The nanobody here covers a patch of ribosomal silencing factor RsfS where a few β-strands meet the helices near the end of the chain. The surface is rich in aromatic and aliphatic side chains, with charged ones scattered among them.

Target sequence: MRDLAVAALEDAKGQDIQVIDLADRSSFADYMIIVSGTSTRQVKAMSDRLIDNVRAHGIRPLGVEGAREAEWILVDLADVVVHLMLPQTRAFYNLEKLWAAPPASRSLRA

Starting nanobody: QVQLVESGGGLVQVGGSLRLSCVVSGSIFSNPIYGWYRQAPGKRREMVADILPQGFTIYAGSVKGRFTISRDNAKKTSYLQMNNVKPEDTGVYYCRLWDGGDYWGQGTQVTVSS

A model of the two together, with the target as the first chain:
Amino acid sequence: MRDLAVAALEDAKGQDIQVIDLADRSSFADYMIIVSGTSTRQVKAMSDRLIDNVRAHGIRPLGVEGAREAEWILVDLADVVVHLMLPQTRAFYNLEKLWAAPPASRSLRA
Amino acid sequence: QVQLVESGGGLVQVGGSLRLSCVVSGSIFSNPIYGWYRQAPGKRREMVADILPQGFTIYAGSVKGRFTISRDNAKKTSYLQMNNVKPEDTGVYYCRLWDGGDYWGQGTQVTVSS
């Protein structure tokens, strides 16, 4: 699933694709993927193409969140959760910092 | 300044239920990520649940199916519904707010009695 999702995002010209291993921090996914689109239109288009590509491989997304505004779309692929974001939205939330470190280490530093 | 205040902690019997609340005061951006963390005596603080602005939820494996995180954006409040509690759920529960900044509450004690 991870490699299929990354390939689909690359094919859709997604920018700055980053994969985060969720190992001990999530019961819903093994990985999160974060990718940037240059506009809300591209973010939506990338989301649609990702969904079409995984469906063509026999995989049905569990859910899609945020598609109306398309500043931050979340596509739930079960083992993988994909975040498609405008660059400014991505920089603001900085999800890589939030979830990259073990929760205990982040908590102690806070 | 931003402050997070937890409430709803206390003593609960094994198998019982408890609802925690976290009210945010002060100036925040309108779409934070809320989290709940817990720390048992002598142990490291661990993630319990996160809820994203879109409503997507993430749970620790030990609480999945028993706990539910939710949010009320109008009230700037996060909730943790704890069902079918176990002795290992005992600890201090902290709410967390992430909006590009990292904010923590003071904690509320939850004690599960057998």
């Amino acid at each position: 699933m991870r490699d299929l999702a990354v390939a689909a995002l690359e094919d859709a010209k997604g920018q700055d694709i980053q994969v985060i291993d969720l190992a001990d921090r999530s019961s819903f996914a093994d990985y999160m993927i974060i990718v940037s689109g240059t506009s809300t239109r591209q973010v939506k288009a990338m989301s649609d193409r990702l969904i079409d590509n995984v469906r063509a491989h026999g995989i049905r997304p569990l859910g899609v969140e945020g598609a109306r505004e398309a500043e931050w779309i979340l596509v739930d692929l079960a083992d993988v959760v994909v975040h498609l974001m405008l660059p400014q939205t991505r920089a603001f939330y900085n999800l890589e910092k939030l979830w990259a470190a073990p929760p205990a280490s982040r908590s102690l530093r806070a | 300044q931003v402050q997070l205040v937890e409430s709803g902690g206390g003593l609960v019997q094994v198998g019982g239920s408890l609802r925690l609340s976290c009210v945010v005061s002060g100036s925040i951006f309108s779409n934070p990520i809320y989290g709940w963390y817990r720390q048992a005596p002598g142990k490291r603080r661990e993630m319990v649940a996160d809820i994203l602005p879109q409503g997507f939820t993430i749970y620790a494996g030990s609480v999945k199916g028993r706990f539910t995180i939710s949010r009320d954006n109008a009230k700037k409040t996060s909730y943790l519904q704890m069902n079918n509690v176990k002795p290992e759920d005992t600890g201090v529960y902290y709410c967390r707010l992430w909006d590009g900044g990292d904010y923590w509450g003071q904690g509320t004690q939850v004690t599960v009695s057998s």

Every structure and outcome below is a computational prediction, not a measurement. Each trial makes one mutation in the baseline, the best nanobody so far. Residues are numbered sequentially along each chain, without an antibody numbering scheme.

## Trial 1: D102→E

Problem: The binder's D102, in CDR3, has no steady contact with the target. What does a longer acidic side chain do?

Solution: The variant scores level with the baseline and is not kept. E102 forms a salt bridge with target R106, but contacts elsewhere are both gained and lost, with no net benefit.

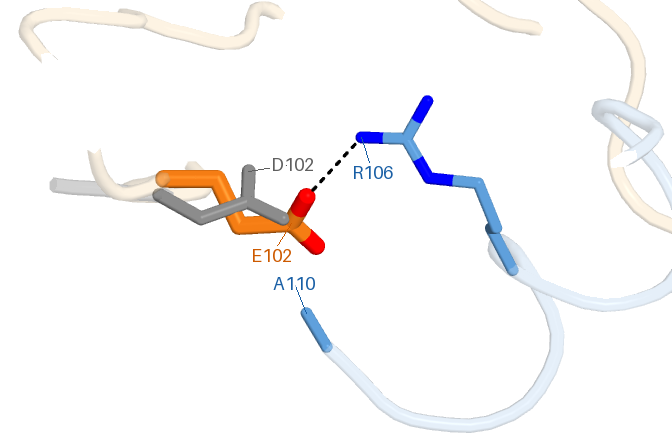
D102→E near target R106 and A110, with the old side chain gray, the new one orange and target residues blue. Only one of the repeated predictions is pictured each time, with dashes for its possible hydrogen bonds; the discussion ignores those that don't recur across predictions.

## Trial 2: F56→W

Problem: In CDR2, F56 rests against the target's strand residues L74, D76 and V81. How does a larger aromatic fare?

Solution: Predicted affinity is unchanged, and F56 stays. The pose shifts, and W56 lies against target E65, G66, W72 and L74. It seems to trade one patch for an equivalent one.

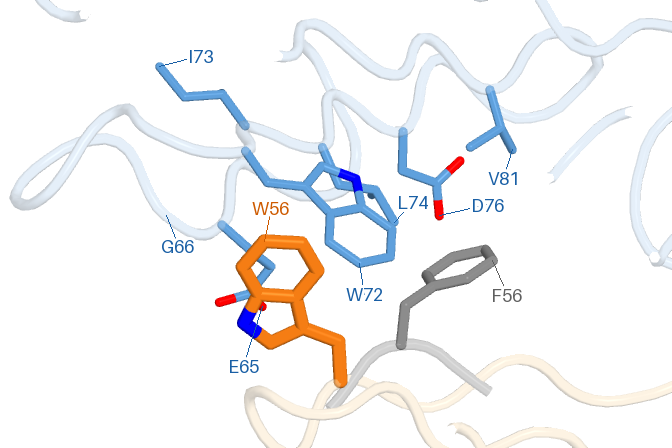
F56→W among target E65, G66, W72, L74, D76 and V81.

## Trial 3: R96→W

Problem: R96, in CDR3, only grazes target L98. What happens with tryptophan here?

Solution: The variant is predicted to bind better and becomes the baseline. W96 packs against target L98 and R106. The pose moves, and binder D50 loses its hydrogen bond to target W99. Still, a neutral ring probably suits a leucine and an arginine better than another positive charge does.

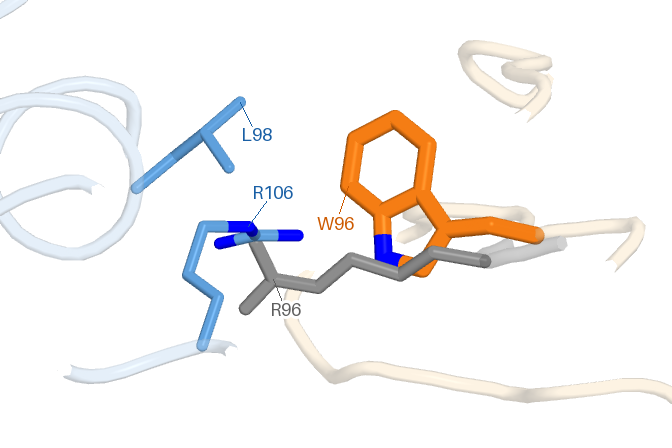
R96→W beside target L98 and R106.

## Trial 4: I58→G

Problem: CDR2's I58 now leans on target F28. What if its side chain is removed?

Solution: Predicted binding is much weaker, so I58 stays. G58 makes no steady contact, and the pose shifts. Glycine gives up the hydrophobic packing and may also loosen the backbone.

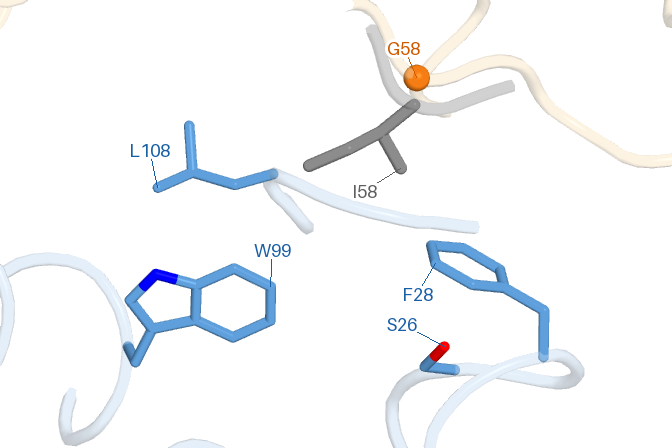
I58→G near target F28 and W99.

## Trial 5: G100→S

Problem: G100, in CDR3, brushes target F92, Y93 and K97. How does a small polar side chain do?

Solution: It scores below the baseline and is dropped. S100 gains a hydrogen bond to the backbone of target F92, so the contacts don't explain the loss. The loop may need a conformation that glycine adopts more easily.

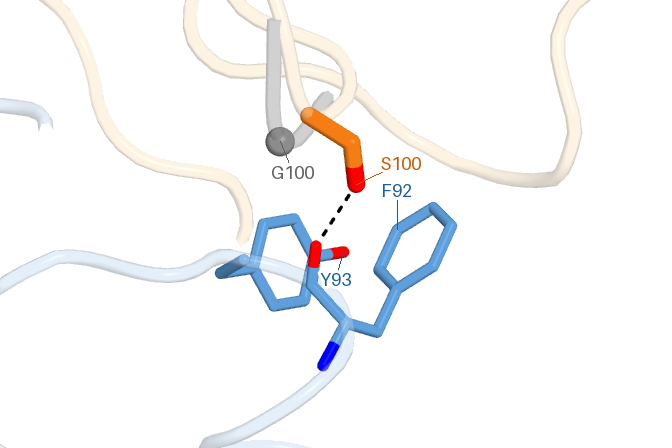
G100→S beside target F92 and Y93.

## Trial 6: F56→N

Problem: In this baseline, F56 touches target E65, L74 and D76. Can asparagine stand in for it?

Solution: The variant scores far below the baseline and is discarded. It cannot be placed on the target with confidence. Since tryptophan was tolerated, this position probably needs a broad, mostly nonpolar surface to lay over the strands.

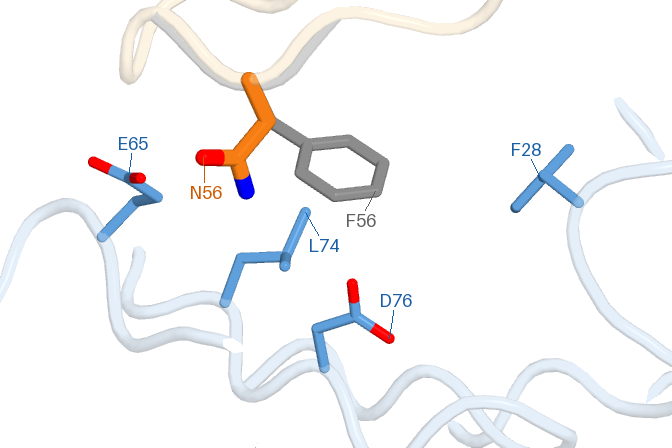
F56→N, laid onto the earlier design's pose, near target F28, E65, L74 and D76.

## Trial 7: F29→Y

Problem: CDR1's F29 sits against target F92. What does adding a hydroxyl do?

Solution: The mutation is predicted to be harmless but brings no gain, so F29 remains. Y29 keeps the same ring-to-ring contact, and its hydroxyl apparently finds no partner on the target.

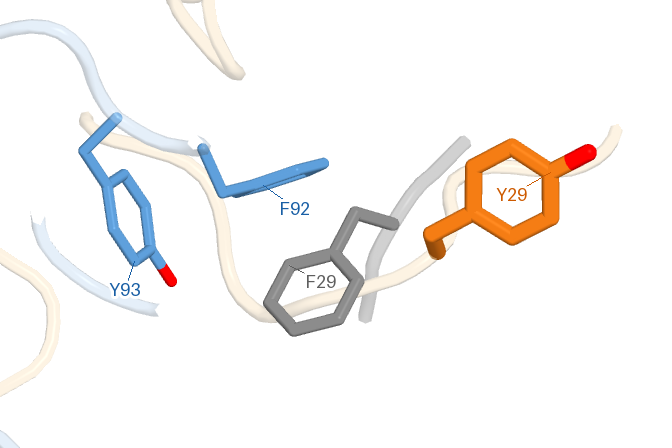
F29→Y beside target F92 and Y93.

## Trial 8: P53→M

Problem: P53, in CDR2, nestles against target W72 and Y93. How does a long, flexible hydrophobic residue compare?

Solution: Predicted affinity is far lower, and P53 stays. No reliable pose emerges for the variant. Proline's compact ring likely both fits against these aromatics and holds the loop in shape, and methionine may do neither.

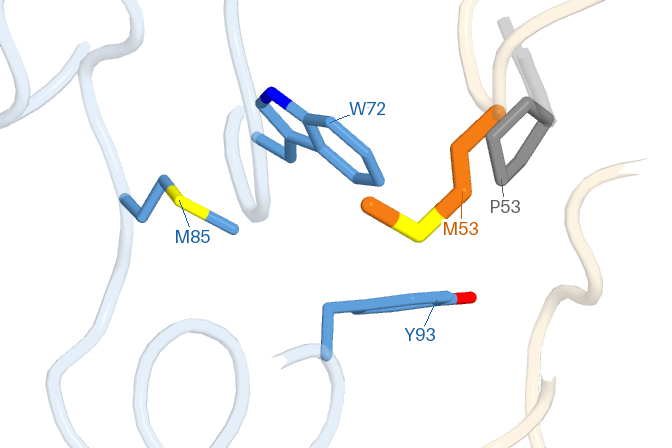
P53→M, laid onto the earlier design's pose, near target W72, M85 and Y93.

## Trial 9: F29→I

Problem: Does the contact between binder F29 and target F92 depend on an aromatic ring?

Solution: Isoleucine scores about the same and is not adopted. I29 touches target F92 and also Y93. With three residues performing alike, general hydrophobic bulk appears to be enough here.

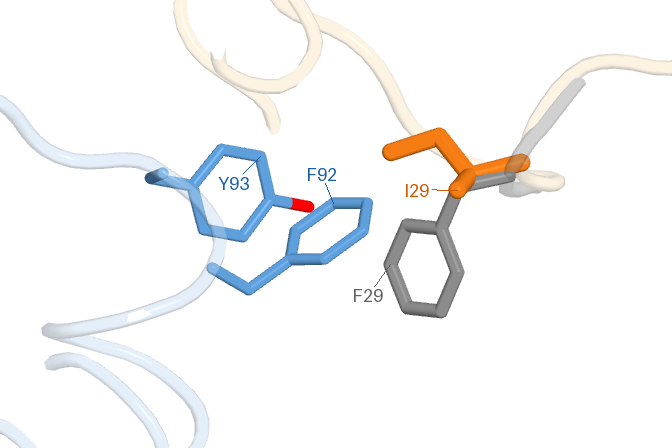
F29→I beside target F92 and Y93.

## Trial 10: I58→R

Problem: I58 packs against target F28. What happens with a long, charged side chain in its place?

Solution: The variant is predicted to bind worse, and the baseline holds. R58 reaches target F28 and W99. Its aliphatic stem may preserve some of the packing that glycine lost, while its charge is probably costly in this hydrophobic spot.

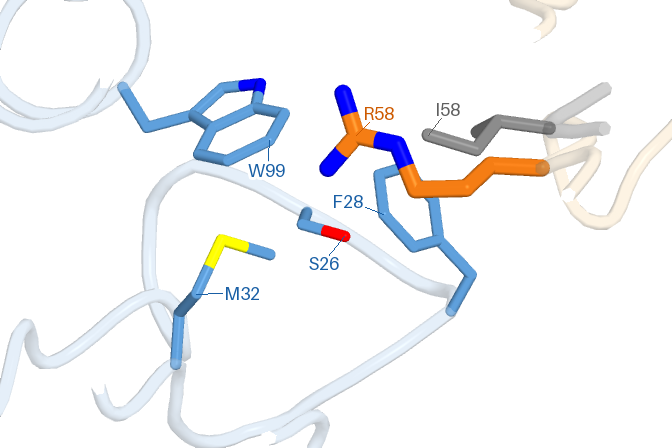
I58→R among target F28, M32 and W99.

## Trial 11: Q54→I

Problem: CDR2's Q54 lies against target E65 and W72. How does a branched hydrophobic residue fare?

Solution: Predicted binding is stronger, and I54 joins the baseline. It keeps both neighbors and adds target G66 and L74, while binder S30 comes against target F92. The surface around W72 and L74 is largely nonpolar, which likely favors isoleucine over an amide.

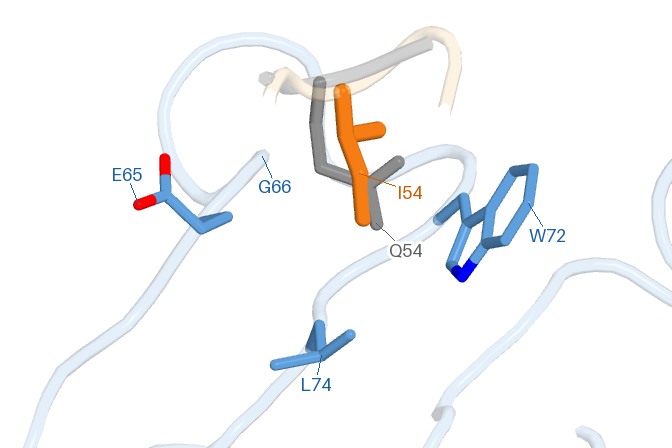
Q54→I among target E65, G66, W72 and L74.

## Trial 12: L52→A

Problem: L52, in CDR2, touches two target tryptophans, W72 and W99. What does trimming it to alanine do?

Solution: The mutation is predicted to be very harmful and is rejected. A52 reaches only target W72. The pose shifts, and binder F56 picks up target H83 and W99, perhaps partly filling a gap that alanine leaves.

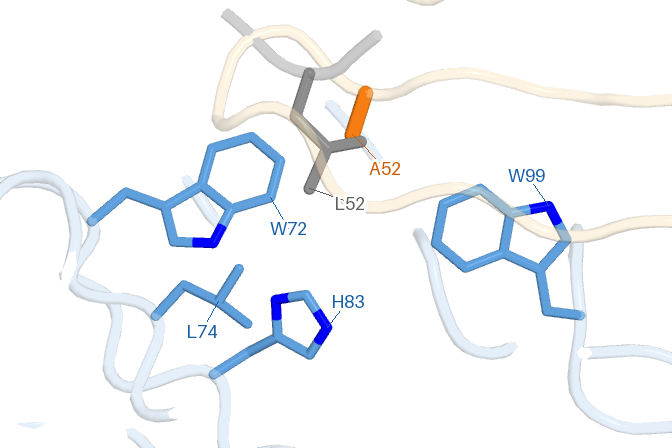
L52→A among target W72, L74, H83 and W99.

## Trial 13: D102→E

Problem: D102 now makes glancing contact with target R106. What does glutamate do in this baseline?

Solution: Predicted affinity again holds steady, and D102 stays. This time E102 hydrogen bonds to target S105. A different partner with the same outcome suggests that these polar contacts are peripheral, and little better than contacts with water.

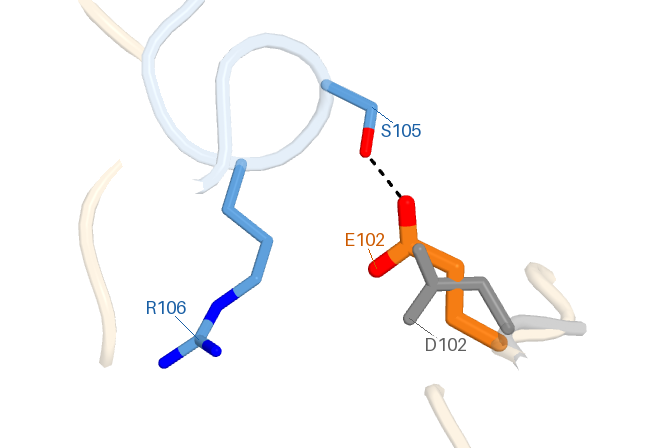
D102→E near target S105 and R106.

## Trial 14: L52→Y

Problem: L52 spans target W72 and W99. What happens with a larger, aromatic side chain there?

Solution: The variant scores above the baseline and replaces it. Y52 packs against target W72 and H83 and hydrogen bonds to W99, which binder I58 now touches too. Tyrosine seems to fill the space while offering a polar group where the target can use one.

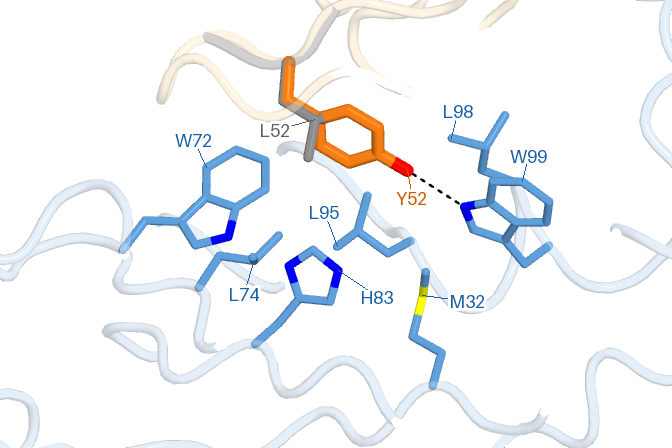
L52→Y among target W72, L74, H83, L95, L98 and W99.

## Trial 15: I54→Q

Problem: I54 contacts target E65, W72 and L74. With Y52 nearby, how does the original glutamine compare?

Solution: Predicted affinity is lower, so I54 is retained. Q54 touches target E65, G66 and W72 and hydrogen bonds to the W72 backbone, but misses L74. In both backgrounds, hydrophobic packing that reaches L74 appears to be worth more than the amide.

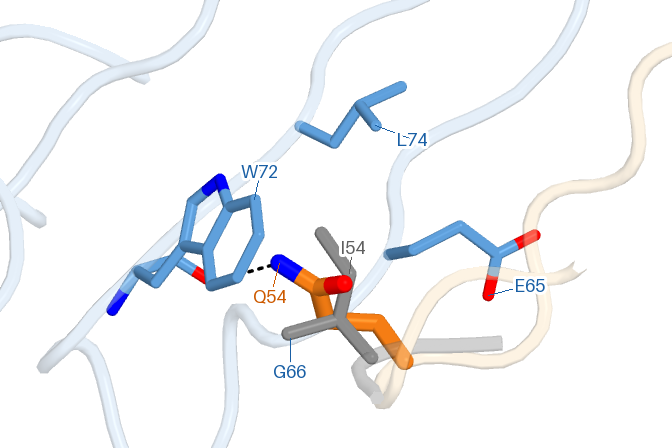
I54→Q among target E65, G66, W72 and L74.

## Trial 16: D50→P

Problem: CDR2's D50 now forms a salt bridge with target R106. What does proline do here?

Solution: Predicted binding is weaker, and D50 stays. P50 only skims target F28. Binder M47 gains contacts, while R45, F56 and I58 each give one up. The missing salt bridge is a likely cause, though proline may also distort the backbone.

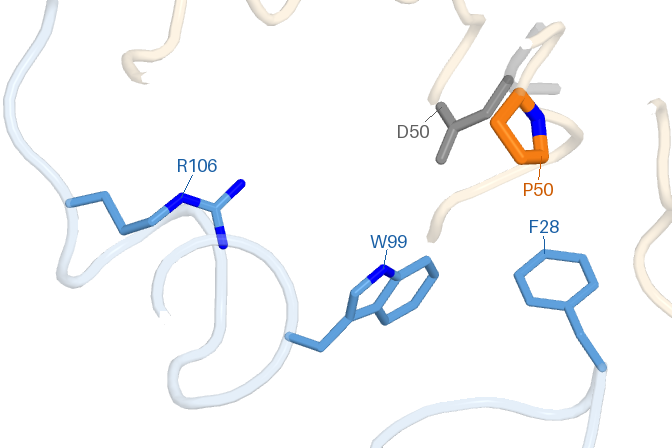
D50→P near target F28, W99 and R106.

## Trial 17: Y52→F

Problem: Y52 packs against target W72 and H83 and hydrogen bonds to W99. What happens without its hydroxyl?

Solution: The variant scores below the baseline and is set aside. F52 keeps the packing but loses the hydrogen bond. Because only the hydroxyl differs, that bond probably makes a real contribution to the predicted affinity.

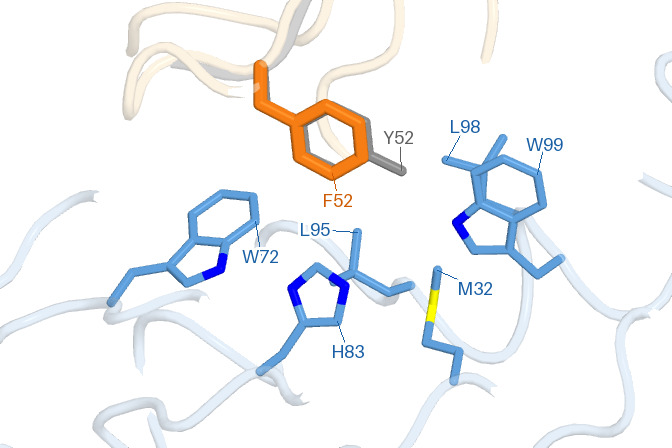
Y52→F among target W72, H83, L95, L98 and W99.

## Trial 18: Y52→R

Problem: Arginine is also large and can form hydrogen bonds. How does it do in Y52's place, among target W72, H83 and W99?

Solution: It is predicted to bind far worse, and Y52 stays. The variant has no dependable pose. A positive charge is probably hard to bury in this mostly hydrophobic pocket, and arginine can only donate hydrogen bonds, whereas a tryptophan NH needs an acceptor.

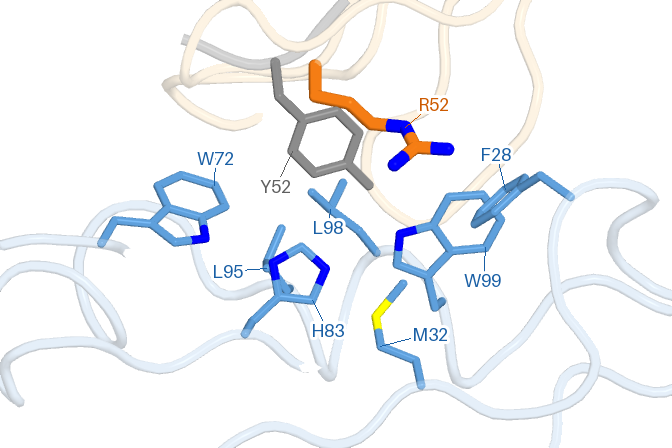
Y52→R among target F28, W72, H83, L95, L98 and W99.

## The final design

The best design carries L52→Y + Q54→I + R96→W. It scores far above the starting nanobody, and its interface is predicted with confidence.

Final nanobody: QVQLVESGGGLVQVGGSLRLSCVVSGSIFSNPIYGWYRQAPGKRREMVADIYPIGFTIYAGSVKGRFTISRDNAKKTSYLQMNNVKPEDTGVYYCWLWDGGDYWGQGTQVTVSS

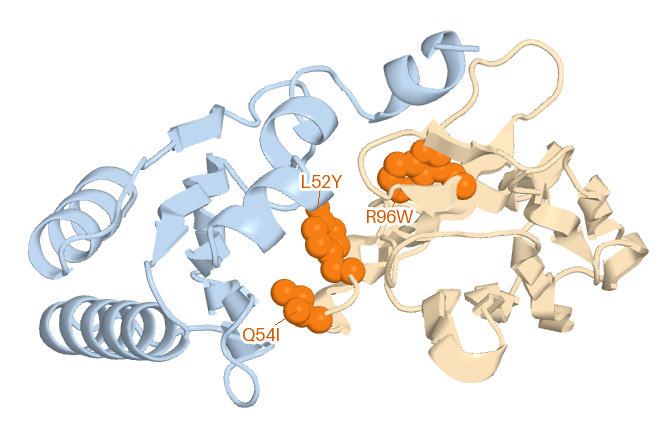
The final complex, with the target pale blue, the binder pale orange and side chains that differ from the start as orange spheres.

## What RsfS wants from a binder

The predictions favor a largely hydrophobic CDR2 laid across the target's strands and W99. Binder position 52 does best as tyrosine, with its ring against target W72 and H83 and its hydroxyl paired with W99. Around it, they favor proline at 53, isoleucine at 54 reaching target L74, a large aromatic at 56, and isoleucine at 58 against target F28 and W99.

On the helical side, they favor tryptophan at binder position 96, against target L98 and R106, along with aspartate at 50 to pair with R106 and glycine at 100. Binder N31 and W98 also hydrogen bond to target Y93, though neither was tested. There is more freedom at 29, which accepts phenylalanine, tyrosine or isoleucine, and at 102, which accepts either acid.

The changes to avoid are stripping the side chain at 52 or 58, putting arginine at either, making 54 or 56 a polar amide, and swapping P53 for methionine or D50 for proline. An extra hydrogen bond or salt bridge is not enough on its own: the mutations predicted to help all place a hydrophobic side chain against the target's nonpolar surface.